The target is a DUF3471 domain-containing protein from the Terrabacteria group, possibly just one domain of it: MVRRPTNRLPEYVGNYKAHAGIGMTVEVEEGKLMLTMNKAKIPLRSVEEDGFALNVGGNENVLRFTRDSQGNLNRINLGGMMPLIKEIAV

The starting binder is an antibody Fv: VH: QVQLVQSGGEVKKPGASVKVSCKASGYTITKNALSWVRQAPGQGLEWMGWIFPRHGITNYEQKFQGRVTMTTDTSTGTAYMELRSLTSDDTAVYYCARIGNYDDDDDSGGVMDVWGQGTTVTVSS VL: DIQLTQSPDSLAVSLGERATINCKSSQSLYFSFLGINFLAWYQQKPGQPPKLLIYWASTRASGVPDRFSGSGSGTDFTLTISSLQAEDVAVYYCQQSLQDPDTFGGGTKVDIK

Backbone model:
């Protein structure tokens, strides 16, 4: 089993938007992934490859990143909702 | 004790600008977004925009776009809102408010959980 | 933009009686991923800044007395003061934070009858 480097967090960084304009921002802060939704931050905990847990109001949710055919992270899947698409930097 | 302390009241003439300060204490200003809200005499609350102090990213309400600038000096823990080209319609109390996060310490994510005391700006000829 | 309509504009309630304030949103405030309605209630007394009472439609903020409760989901929300006290005389505002621009209801003034 190959151990993945702990510095792979930058792969997830970006702005992710649904077609309707709802969005999320992912950043690295103090060695952790931080998700911003509705102007508020929440830390993400790694629970599986490309999968992170978050806890809001005592409820745990998992969001999953998926990759395109070339292996690049390009979306967040929220289960039961349309995915949020990573914006390409201008 | 988390607090937001604002600068004192100001009287301005039409066409001038005003810059209101909002000093954070009891928390690190870069941890939370900050909103600015105003209230004209006898009127309701009107959202002006928000700033994310960590990067300086802002979003302004459309009616203020082009004449408001929100900034942060992270070294002093102070946020600023500058409103330009003042008219008498800008007479109001201006508030800064911290937006809570989703983590265990805030638990009120997405809402204005701490408010400054307000800064009265009077625009008269 | 999401519009919030509060009713009534004002009400007078006898001490110890129930006050009920309604807030209607032009769009649903429910965010299904989190299971949260992004609707908050604020209290504002004369000469003071607003104070957070209720967030996520029904969660009471720290230090807020039990007589304040919020309910509702989607587009229809209610703030209830179960037993009005003298110190509850204020203007009450609902506010949505689901999407920019944040918007407030027009306010409801509560007085003692």

The site runs along the target's strands around Met34 to Pro43, including a loop bearing Asn38 and Lys39. Nearby are acidic Glu27 and Glu29 and a hydrophobic patch including Ile22, Met24, Val56 and Leu78. Numbering is sequential along each chain, and residues without a heavy-chain or light-chain label are the target's. All structures and outcomes here are computed predictions, not measurements. Each mutant is compared with the template, meaning the best design so far.

The first mutant changes heavy-chain phenylalanine 52 to methionine and heavy-chain tyrosine 102 to phenylalanine. The former rests on Thr36. The tyrosine packs against Met37, Ala40, Ile42 and Val56, and hydrogen-bonds to Asn38 and the backbones of Met37 and Lys41. I'd call the pair a predicted loser for binding. Methionine still touches Thr36, but the new phenylalanine loses the bonds to Met37 and Asn38, so I suspect the missing hydroxyl.

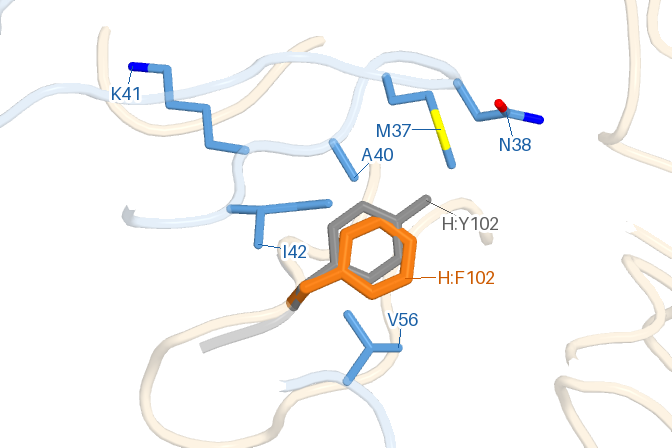
Heavy-chain tyrosine 102 to phenylalanine near Met37, Asn38 and Lys41, with the old side chain gray, the new one orange and target residues blue. Dashes in these pictures mark polar contacts in a single prediction; the description keeps to bonds found in a majority of the models.

Next, heavy-chain tyrosine 102 to phenylalanine comes with heavy-chain glycine 110 to threonine and light-chain aspartate 102 to asparagine. The glycine grazes Asn38 and Ala40, and the aspartate forms a salt bridge with Lys39. Against the template, this likely loses heavily on binding. No reliable complex emerges, perhaps because a hydroxyl and a charge pair disappear together.

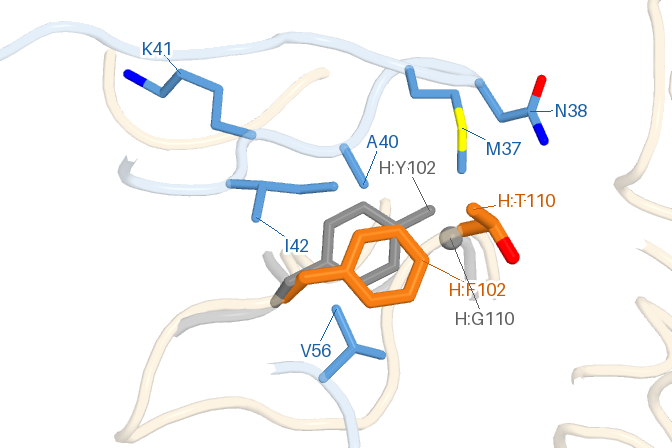
Heavy-chain tyrosine 102 to phenylalanine and glycine 110 to threonine, near Met37, Asn38 and Ala40.

Another mutant takes heavy-chain glycine 110 to isoleucine and light-chain phenylalanine 33 to methionine, replacing a ring that lies on Met24, Met37, Leu54, Asn61 and Leu78. Under this variant, interaction with the target is predicted to be strongly disfavoured. The binding mode is unresolved. Isoleucine may crowd the Asn38 loop, or methionine may fill the hydrophobic patch poorly.

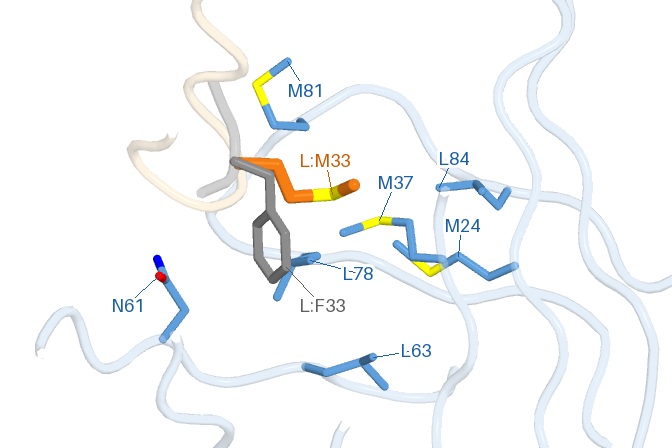
Light-chain phenylalanine 33 to methionine, near Met24, Met37 and Leu78.

Now take heavy-chain asparagine 101 to leucine, light-chain serine 32 to alanine and light-chain leucine 98 to phenylalanine. The asparagine hydrogen-bonds to the Lys41 backbone, the serine skims Met81, and the leucine's backbone bonds to Asn38. These edits yield a binder expected to grip less firmly than the template. The new leucine touches Ala40 and the phenylalanine reaches Gly21 and Ile22, but both old bonds vanish, as do backbone bonds from heavy-chain Thr30 and Tyr102 to Lys41. The added packing apparently can't compensate.

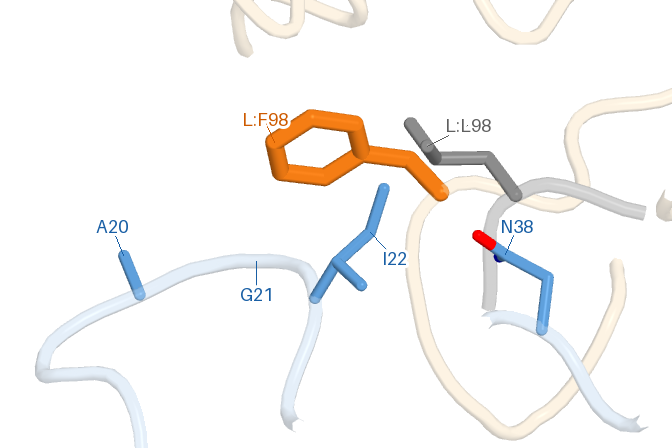
Light-chain leucine 98 to phenylalanine, near Gly21, Ile22 and Asn38.

Heavy-chain lysine 31 to glutamate, at the fringe of Lys41, is paired with heavy-chain tyrosine 102 to isoleucine, beside Met37 and Asn38. I'd call this a big predicted loser. It has no dependable placement on the target. Glutamate should suit a nearby lysine, so I suspect isoleucine, which lacks both ring and hydroxyl.

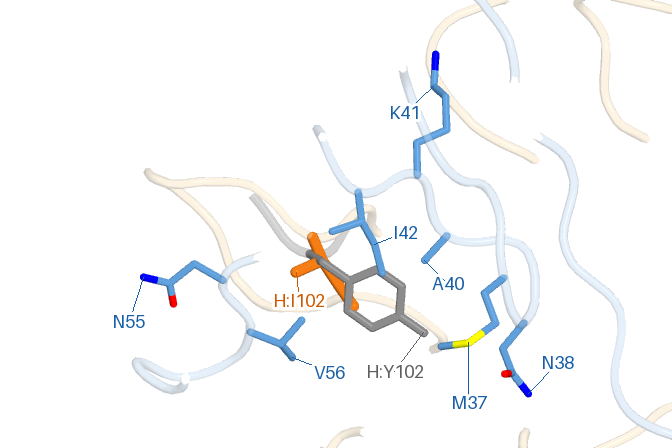
Heavy-chain tyrosine 102 to isoleucine, near Met37, Asn38 and Ile42.

Heavy-chain arginine 54 to tyrosine then accompanies heavy-chain tyrosine 102 to phenylalanine. The arginine forms salt bridges with Glu27 and Glu29 and bonds to the Val28 backbone, though it sits near like-charged Lys41. Against the template, the pair likely loses by a wide margin. No trustworthy structure results, and stripping the glutamates of their positive partner plausibly compounds the missing hydroxyl.

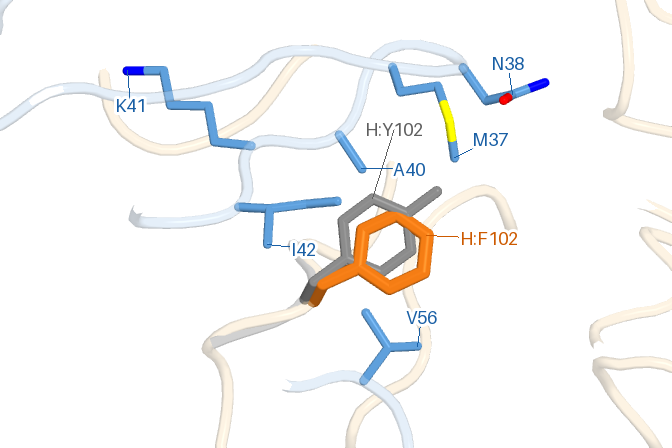
Heavy-chain tyrosine 102 to phenylalanine, near Asn38, Ala40 and Val56.

The next edits are heavy-chain histidine 55 to asparagine and heavy-chain glycine 110 to alanine. The histidine hydrogen-bonds to Glu27, while the glycine only brushes Asn38 and Ala40. Under this variant, interaction should be favoured, and it becomes the template. The contacts don't explain why: both new residues touch only lightly, and heavy-chain Thr30 loses its bond to Lys41. Alanine may stiffen the heavy-chain CDR3 loop without crowding it.

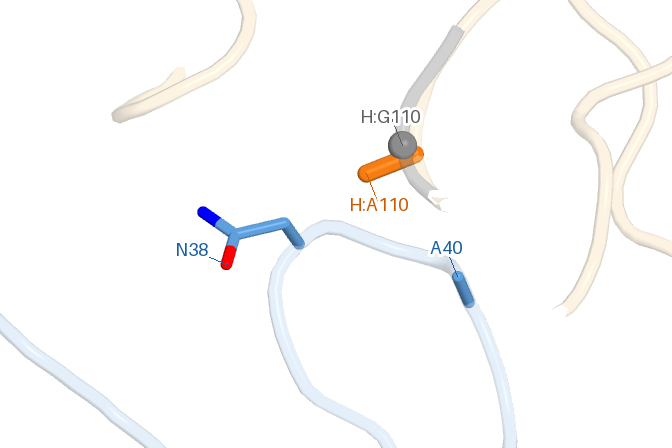
Heavy-chain glycine 110 to alanine, beside Asn38 and Ala40.

On that template come heavy-chain glycine 100 to alanine, light-chain phenylalanine 38 to glutamate and light-chain leucine 98 to histidine. The glycine grazes Ala40, the phenylalanine packs against Asn38, and the leucine's backbone bonds to it. This yields a binder predicted to grip far less firmly. Glutamate gains a bond to Asn38, but histidine hardly reaches it, and heavy-chain Tyr102 loses its bonds to Met37 and Asn38. That disrupted network probably outweighs the gain.

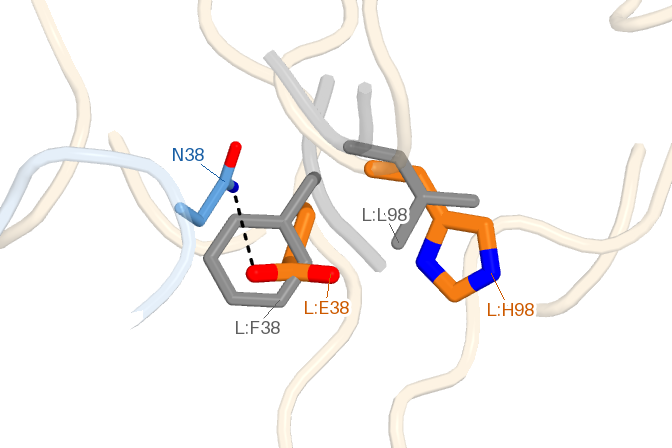
Light-chain phenylalanine 38 to glutamate and leucine 98 to histidine, around Asn38.

Next are heavy-chain phenylalanine 52 to methionine, heavy-chain aspartate 103 to tyrosine and light-chain glutamine 99 to leucine. The old residues respectively rest on Thr36 and Lys39, touch Pro43, and skim Asn38. I'd call this a predicted winner, and all three edits join the template. Methionine keeps the same partners, tyrosine spreads over Met34, Lys41, Ile42 and Pro43, and leucine finds Ile22. Covering more nonpolar surface is the likely benefit, though no edit is isolated.

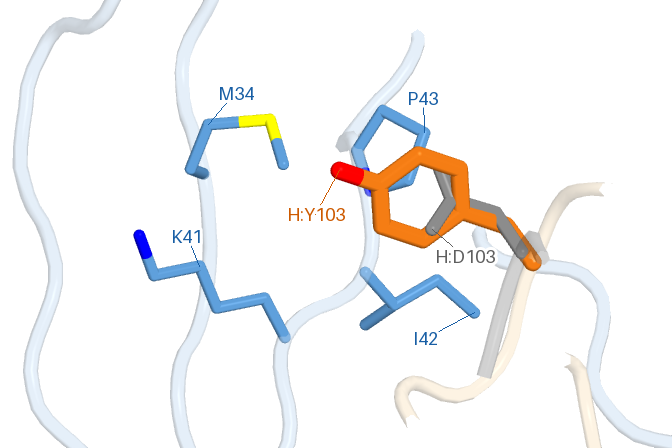
Heavy-chain aspartate 103 to tyrosine, near Met34, Lys41, Ile42 and Pro43.

Light-chain tyrosine 30 to leucine, with no steady target contact, is tried with light-chain phenylalanine 38 to tyrosine, against Asn38. The pair likely ties with the template on binding, so neither is kept. The tyrosine keeps the packing and adds a hydrogen bond to Asn38, which may merely replace one to water.

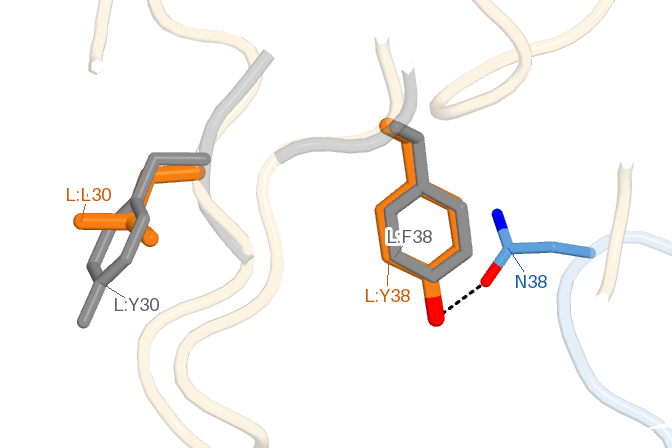
Light-chain phenylalanine 38 to tyrosine and tyrosine 30 to leucine, with Asn38 drawn.

An all-heavy-chain mutant changes isoleucine 29 to phenylalanine, isoleucine 57 to lysine and alanine 110 to glycine. Neither isoleucine steadily touches the target, and the alanine brushes Asn38 and Ala40. Under this variant, interaction is expected to be disfavoured. Lysine just reaches Asn15 and Thr25, while light-chain Leu98 loses its bond to Asn38. Glycine may loosen the loop, but the other edits could also contribute.

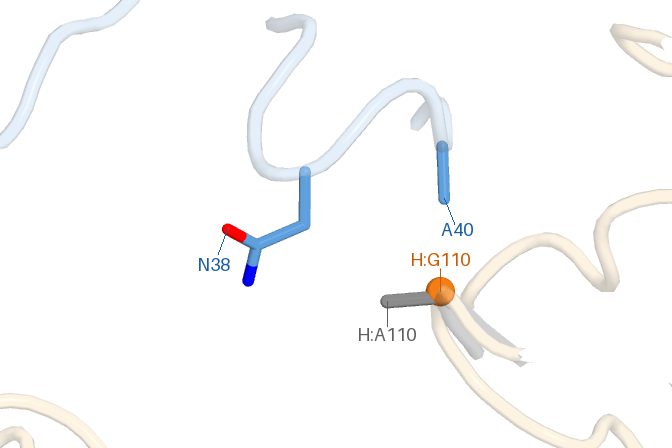
Heavy-chain alanine 110 to glycine, beside Asn38 and Ala40.

Light-chain phenylalanine 38 to tyrosine returns at Asn38, with heavy-chain aspartate 107 to glutamate, which has no lasting target contact. This yields a binder predicted to grip about as firmly as the template, which stays. The extra bond to Asn38 appears again, with no evident benefit.

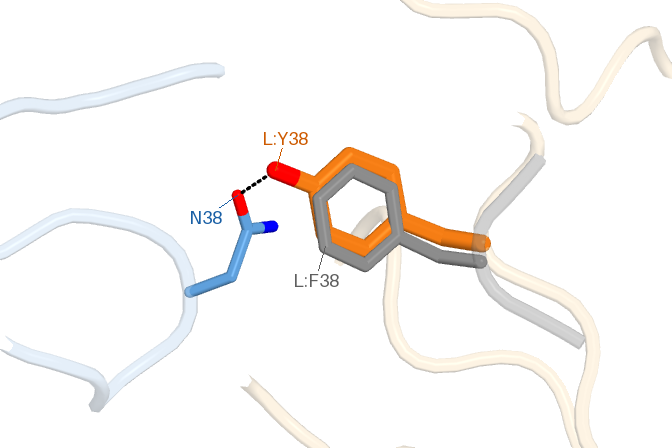
Light-chain phenylalanine 38 to tyrosine, beside Asn38.

Three light-chain edits follow: phenylalanine 31 to lysine, phenylalanine 38 to leucine and leucine 98 to tyrosine. The first covers Ile22, Met24 and Met81, the second rests on Asn38, and the third touches Ile22 while bonding to Asn38. I'd call this a predicted loser. Lysine shifts to Met37 and Asn38, and tyrosine keeps the backbone bond but leaves Ile22. Giving up that hydrophobic cover is the probable cost.

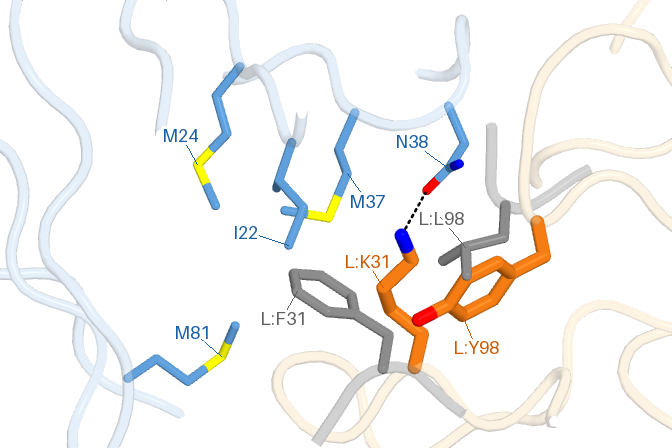
Light-chain phenylalanine 31 to lysine and leucine 98 to tyrosine, near Ile22, Met24, Asn38 and Met81.

Then comes heavy-chain asparagine 55 to arginine with heavy-chain tyrosine 102 to proline. In the current template the asparagine bonds to Glu27, and the tyrosine retains its original network. Against the template, this likely loses badly. Arginine only grazes Glu27, and heavy-chain Arg54 loses its salt bridge there. Proline, with neither hydroxyl nor backbone NH, keeps just the packing on Ala40 and Ile42, which probably explains much of the drop.

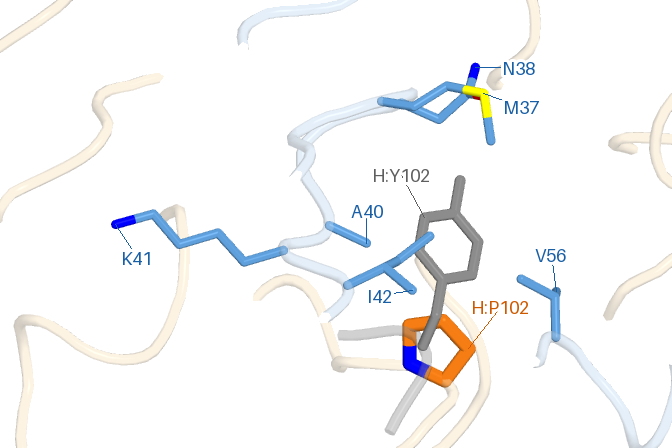
Heavy-chain tyrosine 102 to proline, near Ala40, Lys41 and Ile42.

Another mutant combines heavy-chain tryptophan 50 to lysine, heavy-chain tyrosine 103 to methionine and light-chain leucine 98 to arginine. These replace packing on Lys39, on the surface around Pro43, and on Ile22, respectively. Under this variant, interaction should be strongly disfavoured. No convincing complex forms, perhaps because the new positive charges repel Lys39.

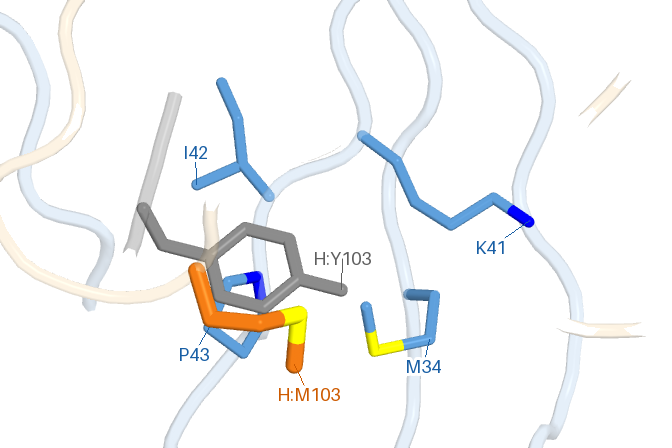
Heavy-chain tyrosine 103 to methionine, near Met34, Ile42 and Pro43.

Heavy-chain alanine 110 to glycine and light-chain phenylalanine 38 to tyrosine, both beside Asn38, now join heavy-chain valine 111 to threonine, which makes no steady contact. The result is a binder predicted to grip less firmly. Tyrosine packs without its extra bond, and little else changes. Since it featured in both ties, I suspect the heavy-chain edits unsettle their loop.

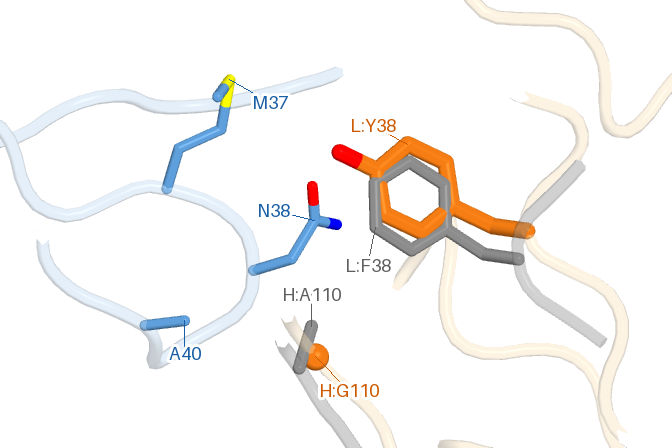
Light-chain phenylalanine 38 to tyrosine and heavy-chain alanine 110 to glycine, near Met37, Asn38 and Ala40.

Next come heavy-chain threonine 30 to valine, heavy-chain tyrosine 103 to glycine and light-chain phenylalanine 38 to leucine. The threonine skims Lys41, the tyrosine covers Met34 and Lys41 through Pro43, and the phenylalanine rests on Asn38. I'd call this a predicted loser. Valine and leucine keep similar contacts, but glycine only brushes Asn55, and heavy-chain Tyr102 loses its bond to Met37. The missing ring seems the likeliest cause.

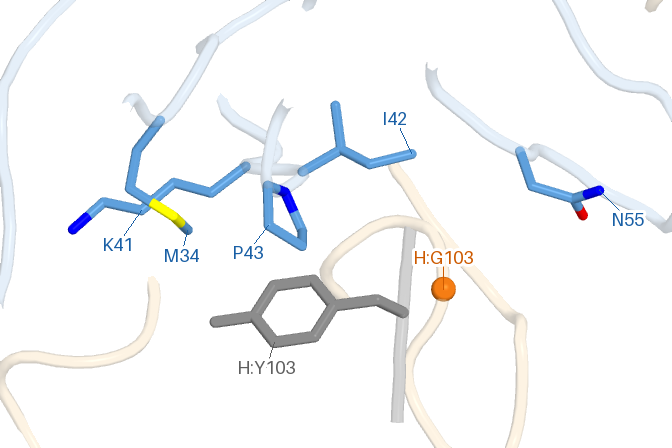
Heavy-chain tyrosine 103 to glycine, near Met34, Pro43 and Asn55.

Heavy-chain alanine 33 to leucine, against Lys39, goes with heavy-chain tyrosine 102 to isoleucine and light-chain leucine 98 to tryptophan, both at residues bonded to Asn38. Against the template, this likely loses heavily. The complex is too uncertain to read, but extra bulk may crowd the target's loop just as the tyrosine's bonds are removed.

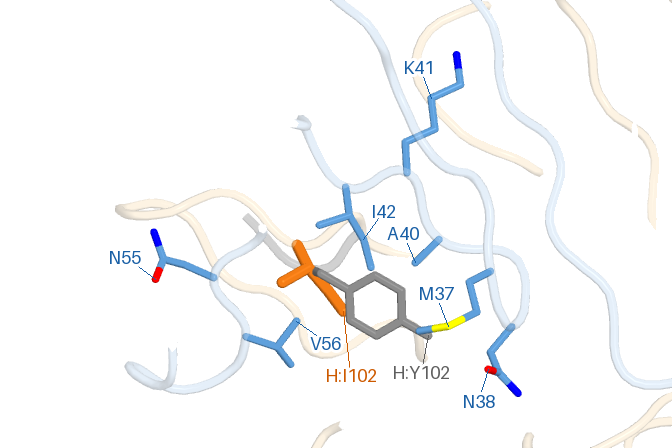
Heavy-chain tyrosine 102 to isoleucine, near Met37, Asn38 and Val56.

The best design carries heavy-chain Met52, Asn55, Tyr103 and Ala110, plus light-chain Leu99. It is predicted to bind better than the start, with moderate confidence in the interface: VH: QVQLVQSGGEVKKPGASVKVSCKASGYTITKNALSWVRQAPGQGLEWMGWIMPRNGITNYEQKFQGRVTMTTDTSTGTAYMELRSLTSDDTAVYYCARIGNYYDDDDSGAVMDVWGQGTTVTVSS VL: DIQLTQSPDSLAVSLGERATINCKSSQSLYFSFLGINFLAWYQQKPGQPPKLLIYWASTRASGVPDRFSGSGSGTDFTLTISSLQAEDVAVYYCQQSLLDPDTFGGGTKVDIK

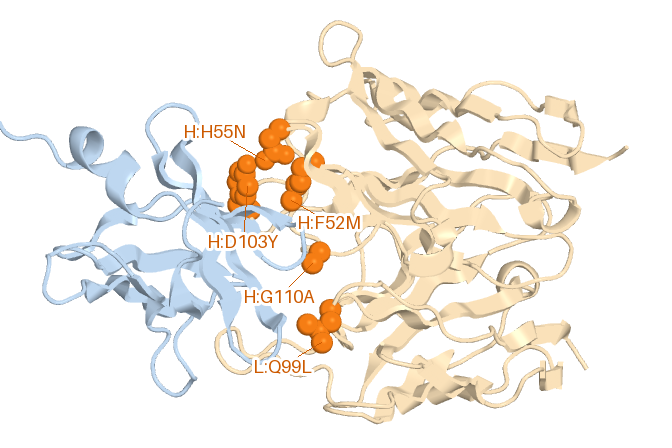
The whole final complex, target pale blue and binder pale orange, with side chains that differ from the start as orange spheres.

The predictions favour a polar core with hydrophobic cover on either side. Heavy-chain Tyr102 offers a ring and hydroxyl to Met37 and Asn38, and every mutant replacing it fares worse, though always alongside other edits. Heavy-chain Asn101 bonds to the Lys41 backbone, and light-chain Ser97 and Leu98 use their backbones to hold Asn38. Lys39 appears to want heavy-chain Trp50 and the negative charges of light-chain Asp100 and Asp102, while Glu27 and Glu29 suit the positive heavy-chain Arg54.

Around that core, the models favour aromatics at heavy-chain 103 and light-chain 31 and 33, leucines at light-chain 98 and 99 over Ile22, and either phenylalanine or tyrosine at light-chain 38. At heavy-chain 110, alanine looks preferable to glycine or a branched side chain. Avoid positive charge near Lys39, charge on the hydrophobic patch, and new contacts that cost the existing hydrogen bonds to Met37, Asn38 and Lys41.